# Mutating a minibinder against HypC/HupF

Target, the bacterial hydrogenase assembly chaperone HypC/HupF: MCVAIPGQIIEILGEESLVKFGGIKKLINTSLVEDLNVGDYVLVHVGCAIDKLEKEEAEATLEIFYELLKN

Starting binder, a helical minibinder: SEAQIARNTRDFVENAPPERVVMLAKIIVKDLPFADHSPDAQRLTRELRELLDEVRRTGDVPGVARKIAKAVLDNLPVVARFMQGVKPALNQ

Modelled complex:
Amino acid sequence: MCVAIPGQIIEILGEESLVKFGGIKKLINTSLVEDLNVGDYVLVHVGCAIDKLEKEEAEATLEIFYELLKN
Amino acid sequence: SEAQIARNTRDFVENAPPERVVMLAKIIVKDLPFADHSPDAQRLTRELRELLDEVRRTGDVPGVARKIAKAVLDNLPVVARFMQGVKPALNQ
């Protein structure tokens, strides 16, 4: 099961971008999403950005994820 | 466990502010189609998309949030499986 999670763009490198997920950074294919800038948030599925998120939306998404997954 | 996630999800949709329940629907609509292609997941996704459109059209956040809660509760196994997949993604 492969779900998408929010991450923040740290550096744009052409068709790929360095994206931060919590404490780790991964190189993500961002070529399918237009108008991305450093600091923007993306929803990432299997190494590929599939949507752009507003900051508030990304933060709310993560908050809900943690709340539903709490012990 | 999937059962614990289902309990947390039930508690969430029953007790959270309506705006957060609407936000859960937005998350599911965007993410569930990539994670689960089953007919049940597709039906839930379509239902939640229609409810999100109703919120935009009517502005009745509390009313639509109750409908979203019902849809989630009627499909807890789908939602719990989706959330179980989120757990390892967040820990990587």
């Amino acid at each position: 099961m492969c779900v998408a999670i929010p991450g923040q763009i740290i550096e744009i490198l052409g068709e790929e971008s360095l994206v931060k997920f919590g404490g780790i950074k991964k190189l993500i294919n961002t070529s399918l999403v237009e108008d991305l800038n450093v600091g923007d948030y993306v929803l990432v599925h299997v190494g590929c950005a599939i949507d752009k998120l507003e900051k508030e939306e990304a933060e709310a998404t993560l908050e809900i994820f943690y709340e539903l997954l709490k012990n | 466990s999937e059962a614990q996630i289902a309990r947390n999800t039930r508690d969430f949709v029953e007790n959270a502010p309506p705006e957060r329940v609407v936000m859960l629907a937005k998350i599911i609509v965007k993410d569930l189609p990539f994670a689960d292609h089953s007919p049940d997941a597709q039906r839930l996704t379509r239902e939640l998309r229609e409810l999100l459109d109703e919120v935009r059209r009517t502005g009745d956040v509390p009313g639509v949030a109750r409908k979203i809660a019902k849809a989630v509760l009627d499909n807890l196994p789908v939602v719990a499986r989706f959330m179980q997949g989120v757990k390892p993604a967040l820990n990587q």

The site combines the target's N-terminus (M1 to I5), strand residues including H45 and I50, and a helix from E57 to L69. Binder helices 1, 2 and 4 face it. All structures and outcomes here are computed predictions, not measurements.

Each variant is compared with the parent sequence, the best design so far. Mutated positions are the binder's, and the residues they touch are the target's.

## Variant 1

Q: Binder V86, in helix 4, packs against target V3, F65 and L69. What follows from V to F at position 86?

A: Predicted binding is reduced. F86 trades L69 for I5, and salt bridges to target E67 and D51 disappear. The ring may be too bulky here.

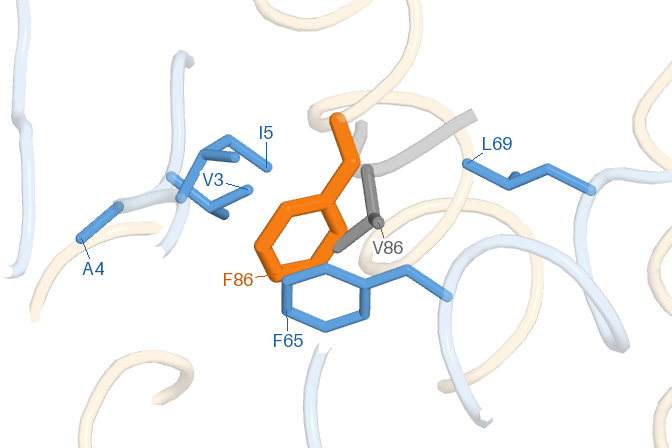
V to F at position 86 near V3, F65 and L69, with the old side chain gray, the new orange and target residues blue. Each close-up shows one of several predicted models, with close polar atoms joined by dashes; a bond that most other predictions lack is treated as absent in the text.

## Variant 2

Q: N8 hydrogen-bonds to the L68 and K70 backbone, R20 pairs with E63 and E67, K30 pairs with D51 and E57, and R81 grazes M1. What about N to E at 8, R to K at 20, K to F at 30 and R to Y at 81?

A: Predicted affinity falls sharply. The complex cannot be modelled reliably, though removing a positive charge beside acidic residues is a plausible cause.

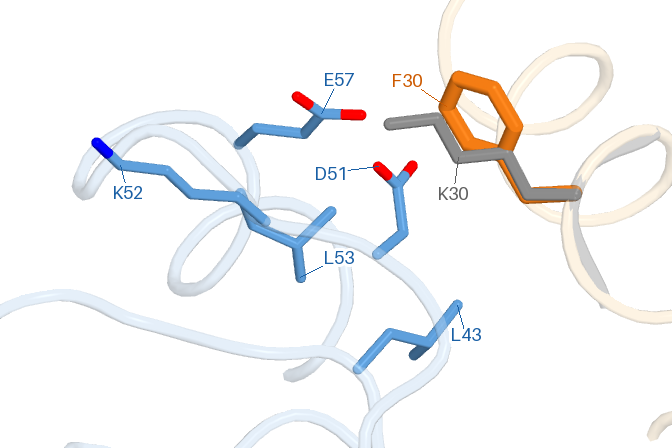
K to F at position 30, overlaid on the parent pose near D51 and E57.

## Variant 3

Q: N8 binds L68 and K70, F34 touches H45 and I50, F82 touches V3, and L90 covers I5, F65 and Y66. How do N to Y at 8, F to L at 34, F to Y at 82 and L to V at 90 fare?

A: The modelled interface deteriorates. Y8 lacks the backbone hydrogen bonds, while the smaller L34 and V90 miss I50 and I5, respectively. Any of these could matter.

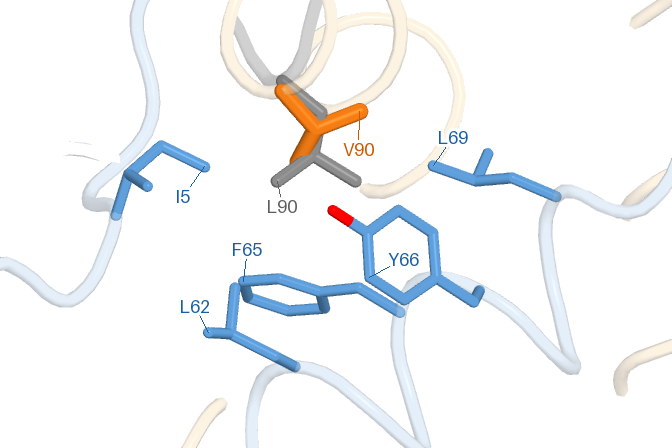
L to V at position 90 near I5, F65 and Y66.

## Variant 4

Q: Q4 grazes K70 and N71, R20 pairs with E63 and E67, and M83 and V86 both touch F65 and L69. What about Q to S at 4, R to Q at 20, M to L at 83 and V to T at 86?

A: Predicted binding is weaker. Neutral Q20 forms no salt bridges, and neither L83 nor T86 reaches L69, so lost charge and lost packing may both contribute.

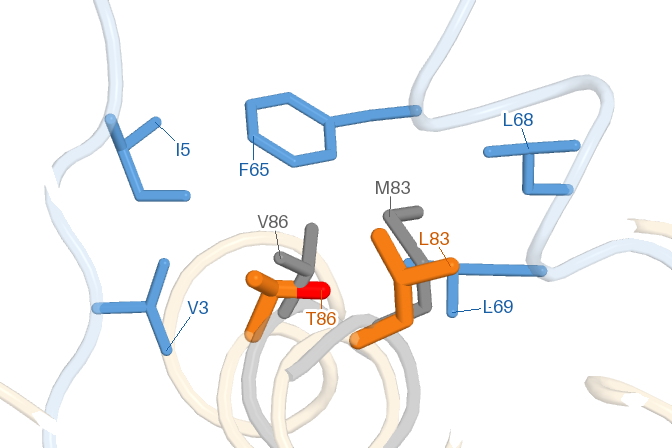
V to T at position 86 and M to L at 83 near F65 and L69.

## Variant 5

Q: R81 skims M1, and L90 covers I5, F65 and Y66. What do R to N at 81 and L to T at 90 do?

A: The pair is predicted to be damaging. N81 packs against M1, but T90 has no stable contact, probably being too short and polar for this hydrophobic patch.

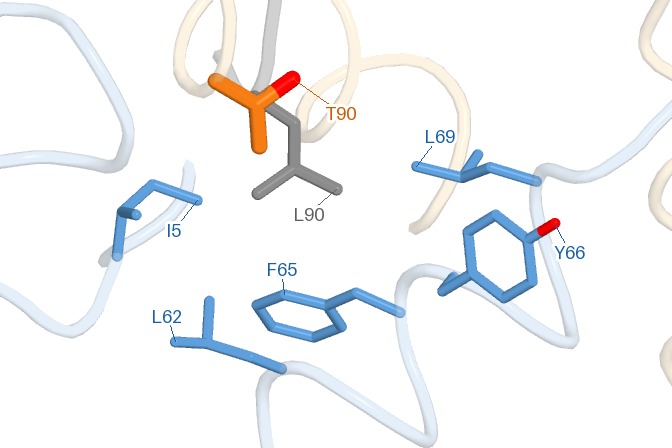
L to T at position 90 near I5, F65 and Y66.

## Variant 6

Q: N8 binds L68 and K70, M23 touches E57, A60 and I64, and V86 and K87 meet L69. What about N to D at 8, M to R at 23, V to I at 86 and K to R at 87?

A: Predicted affinity falls. R23 pairs with E57 and R87 adds backbone hydrogen bonds, but D8 swaps its partners for N71, and binder F34 loses I50. The new bonds apparently do not compensate.

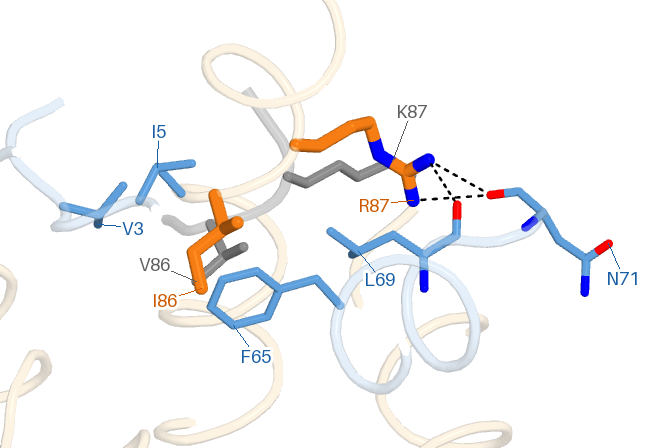
V to I at position 86 and K to R at 87 near L69 and N71.

## Variant 7

Q: A89 and L90 both rest on target I5. What follows from A to I at 89 and L to K at 90?

A: The modelled interface deteriorates. I89 shifts to F21 and K26, and K90 leaves the hydrophobic patch, where a charge would probably be costly to bury.

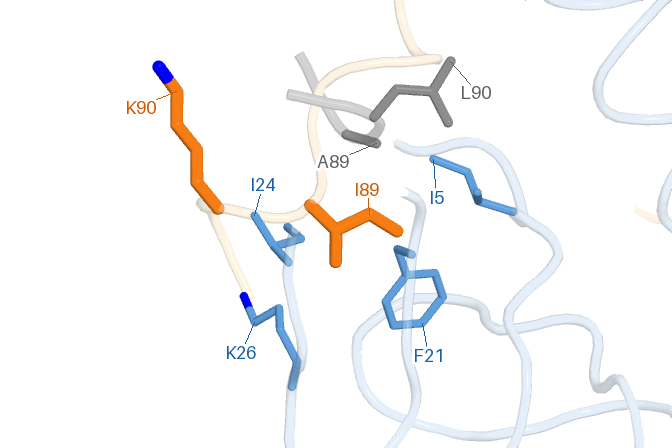
L to K at position 90 and A to I at 89 near I5, F21 and K26, with the parent overlaid on the new pose.

## Variant 8

Q: F34 touches H45 and I50, R81 grazes M1, M83 covers F65, L68 and L69, and K87 meets L69. How do F to Y at 34, R to V at 81, M to L at 83 and K to G at 87 fare?

A: Predicted binding is improved, and this becomes the parent sequence. Y34 keeps the same partners, while L83 and G87 largely release L69. The contacts do not explain the gain or single out a mutation.

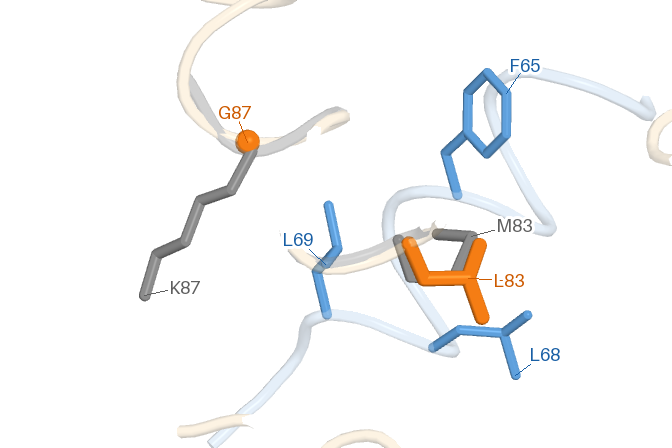
M to L at position 83 and K to G at 87 near F65, L68 and L69.

## Variant 9

Q: N8 binds L68 and K70, D31 touches V3 and hydrogen-bonds to the A4 backbone, A35 grazes the N-terminus, and Q92 skims I24 and K26. What about N to Y at 8, D to M at 31, A to F at 35 and Q to V at 92?

A: Predicted binding is much weaker. Y8 and M31 lack the backbone hydrogen bonds. F35 takes up V3 as binder F82 and V86 lose it, suggesting crowding.

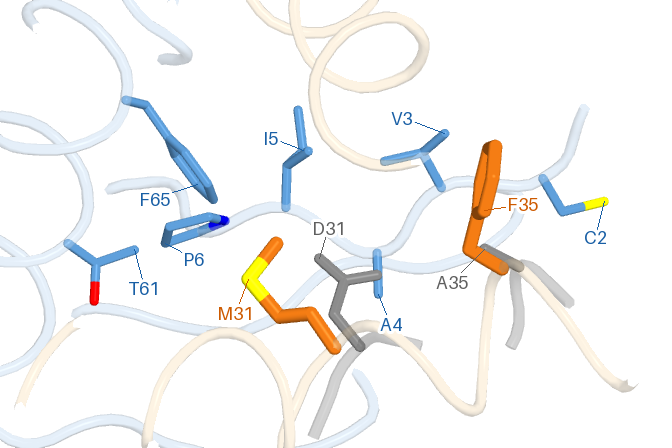
D to M at position 31 and A to F at 35 near V3, I5 and F65.

## Variant 10

Q: D31, in helix 2, contacts V3 and the A4 backbone. What does D to L at position 31 do alone?

A: Predicted affinity rises, and the mutation is kept. L31 packs against L43 and F65, while binder Y34, A35 and F82 gain contacts. Filling this hydrophobic space seems worth more than the hydrogen bond.

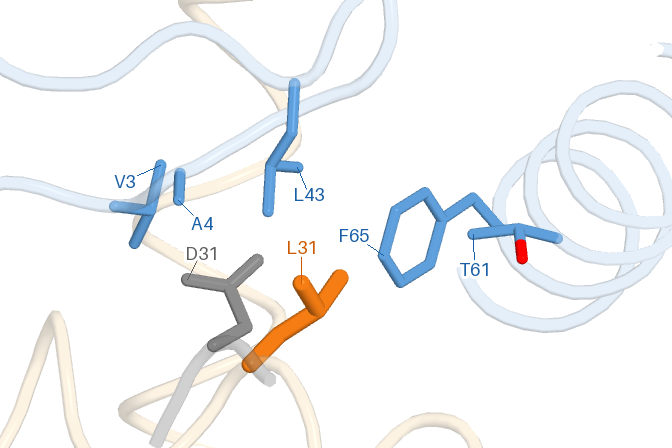
D to L at position 31 near A4, L43 and F65.

## Variant 11

Q: R20 pairs with E67, A35 touches M1 and V3, L90 covers I5, L62, F65 and Y66, and Q92 grazes Y66. What about R to K at 20, A to I at 35, L to Q at 90 and Q to N at 92?

A: The modelled interface deteriorates badly. K20 switches to E63, polar Q90 leaves its patch, and binder L31 loses F65. Reduced hydrophobic packing is a likely cause.

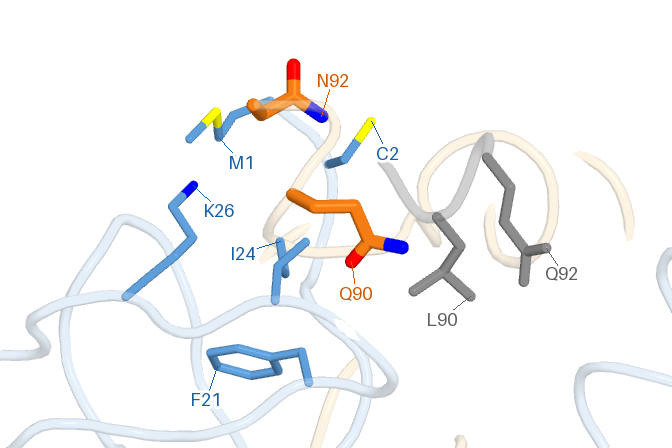
L to Q at position 90 and Q to N at 92 near M1, F21 and K26, with the parent overlaid on the new pose.

## Variant 12

Q: I27 touches T61, I64 and F65, and L31 touches L43 and F65. How do I to F at 27 and L to F at 31 fare?

A: Predicted binding is greatly reduced. F27 loses I64, F31 loses F65, and binder F82 comes off V3 and F65. The neighbouring rings may overfill the space.

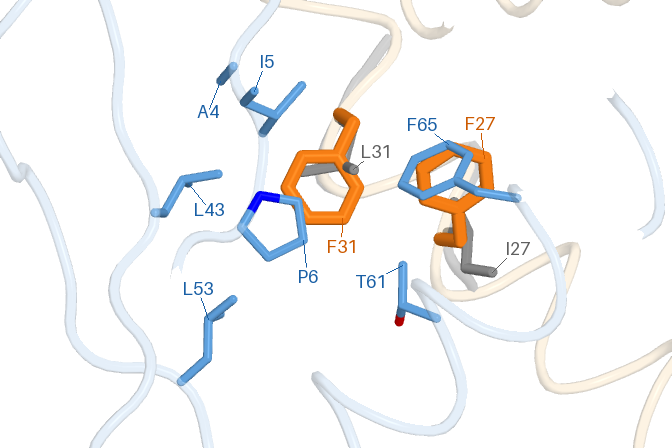
L to F at position 31 and I to F at 27 near L43, T61 and F65.

## Variant 13

Q: Binder I5 meets L69, N8 binds L68 and K70, L31 touches L43 and F65, and F82 touches V3 and F65. What about I to M at 5, N to R at 8, L to Q at 31 and F to L at 82?

A: Predicted affinity falls. R8 and Q31 make backbone hydrogen bonds, but Q31 and L82 both leave F65, which probably costs more.

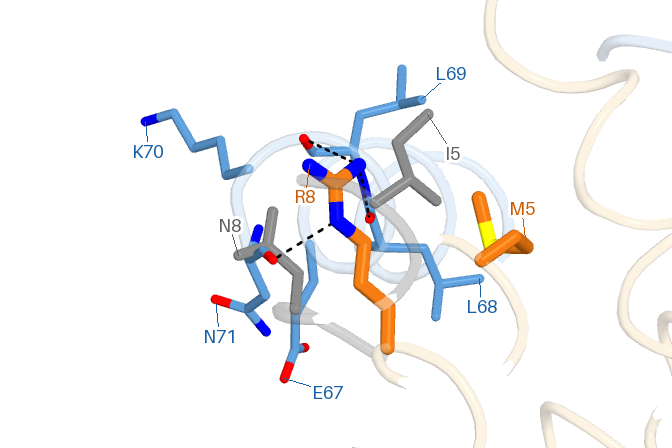
N to R at position 8 and I to M at 5 near L68, L69 and N71.

## Variant 14

Q: Q42, in helix 3, has no stable target contact, and F82 touches V3 and F65. What follows from Q to E at 42 and F to W at 82?

A: The modelled interface improves, and both mutations join the parent sequence. W82 spans M1 and F65, while E42 stays off the target. The larger ring is the likelier cause, though it is not tested alone.

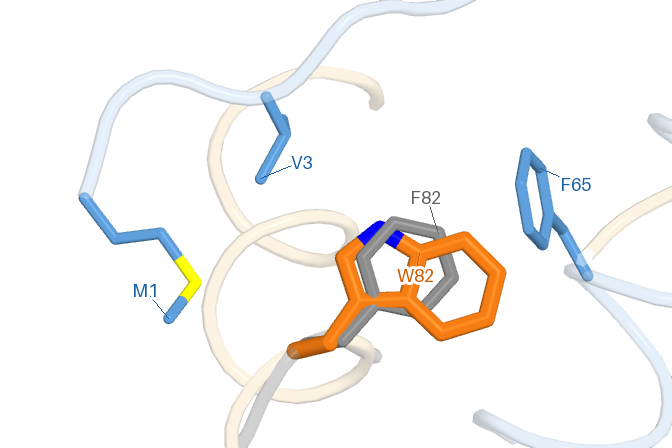
F to W at position 82 near M1, V3 and F65.

## Variant 15

Q: R20 pairs with E67, L31 touches L43 and F65, G85 grazes V3, and N91 skims I24. What about R to P at 20, L to I at 31, G to W at 85 and N to K at 91?

A: The set is predicted to be very damaging. I31 keeps L43 and F65, but P20 loses the salt bridge and may distort its helix. W85 appears to displace binder A35 from M1 and V3.

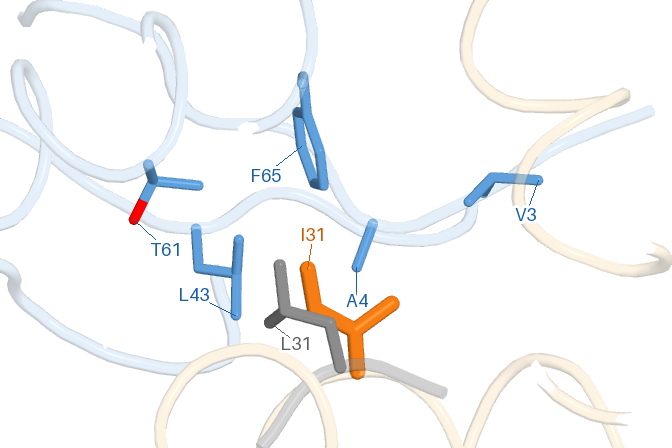
L to I at position 31 near A4, L43 and F65.

## Variant 16

Q: L31 packs against L43 and F65. What does L to D at position 31 do?

A: Predicted affinity falls steeply. D31 touches only A4, and binder Y34 loses its backbone hydrogen bond to H45. As in variant 10, the spot seems to suit leucine better than a charged group.

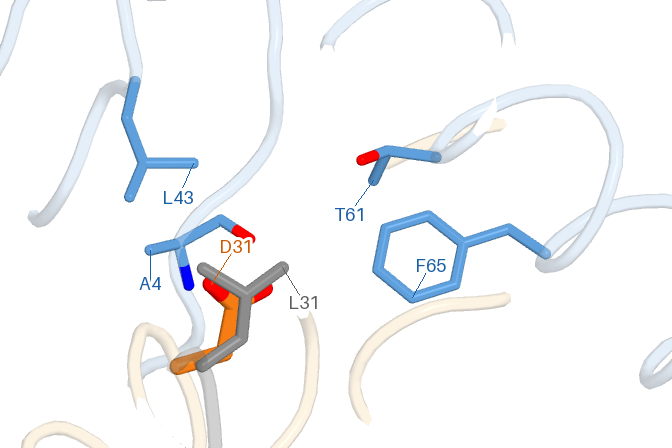
L to D at position 31 near A4, L43 and F65.

## Variant 17

Q: Y34 touches A4, H45 and I50, A35 meets M1 and V3, A89 rests on I5, and N91 skims I24. How do Y to I at 34, A to F at 35, A to M at 89 and N to M at 91 fare?

A: Predicted binding is far weaker. I34 loses I50 and the backbone hydrogen bond to H45, while F35 and M89 gain no partners. The missing ring at 34 may be partly responsible.

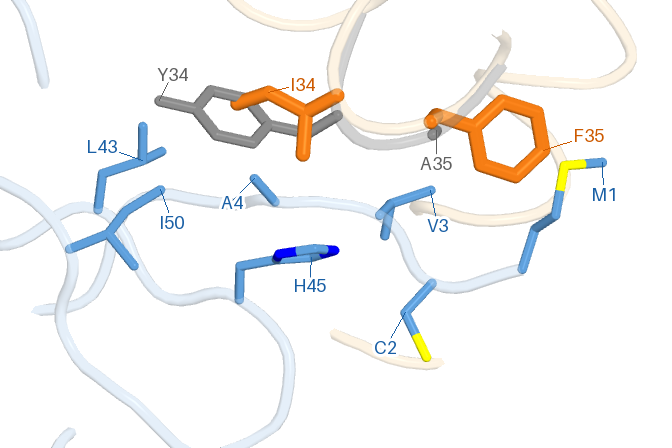
Y to I at position 34 and A to F at 35 near V3, H45 and I50.

## Variant 18

Q: A89 rests on target I5. What does A to V at position 89 do?

A: Predicted binding is essentially unchanged, so the parent sequence stays. V89 also reaches F21, suggesting spare room that offers little reward.

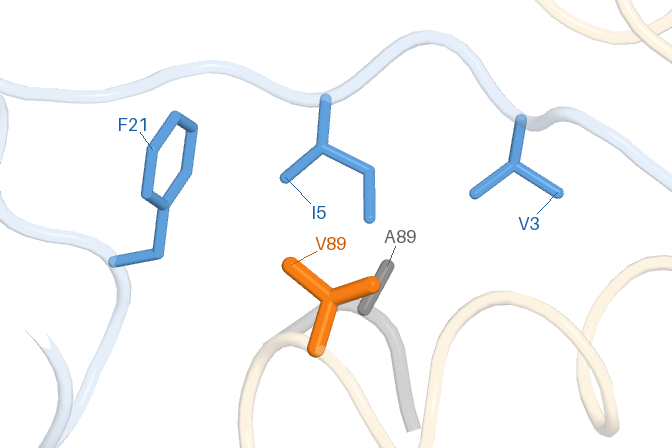
A to V at position 89 near I5 and F21.

## What the target wants

The best design is variant 14, which includes the mutations of variants 8 and 10. Its modelled interface is confident, and its predicted binding is far stronger than the starting binder's.

Final sequence: SEAQIARNTRDFVENAPPERVVMLAKIIVKLLPYADHSPDAERLTRELRELLDEVRRTGDVPGVARKIAKAVLDNLPVVAVWLQGVGPALNQ

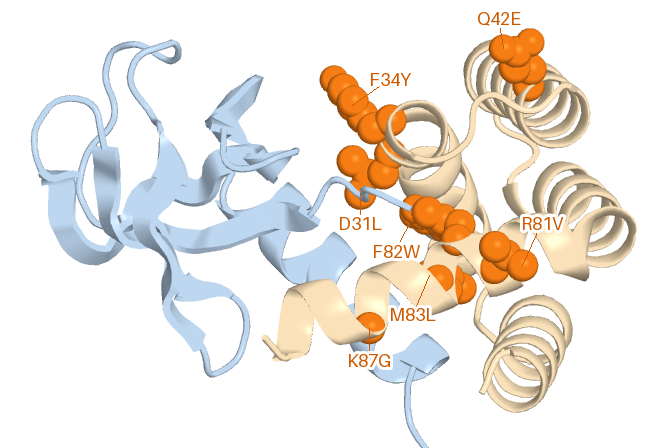
The final complex, with the target pale blue, the binder pale orange and side chains that differ from the start as orange spheres.

The predictions favor close hydrophobic packing around target F65, supplied by binder I27, L31, W82, L83, V86 and L90. Leucine over aspartate at 31 is the best-supported choice. They also favor aromatics at 34 and 82, a small residue at 35, and alanine or valine at 89. Around this core, the best design keeps binder N8 for backbone hydrogen bonds, and positive R20 and K30 against target E67, D51 and E57.

The predictions disfavor aspartate at 31 and phenylalanine at 86. Shorter or polar residues at 90, paired rings at 27 and 31, and loss of charge at 20 or 30 also look best avoided, although each is seen only alongside other mutations.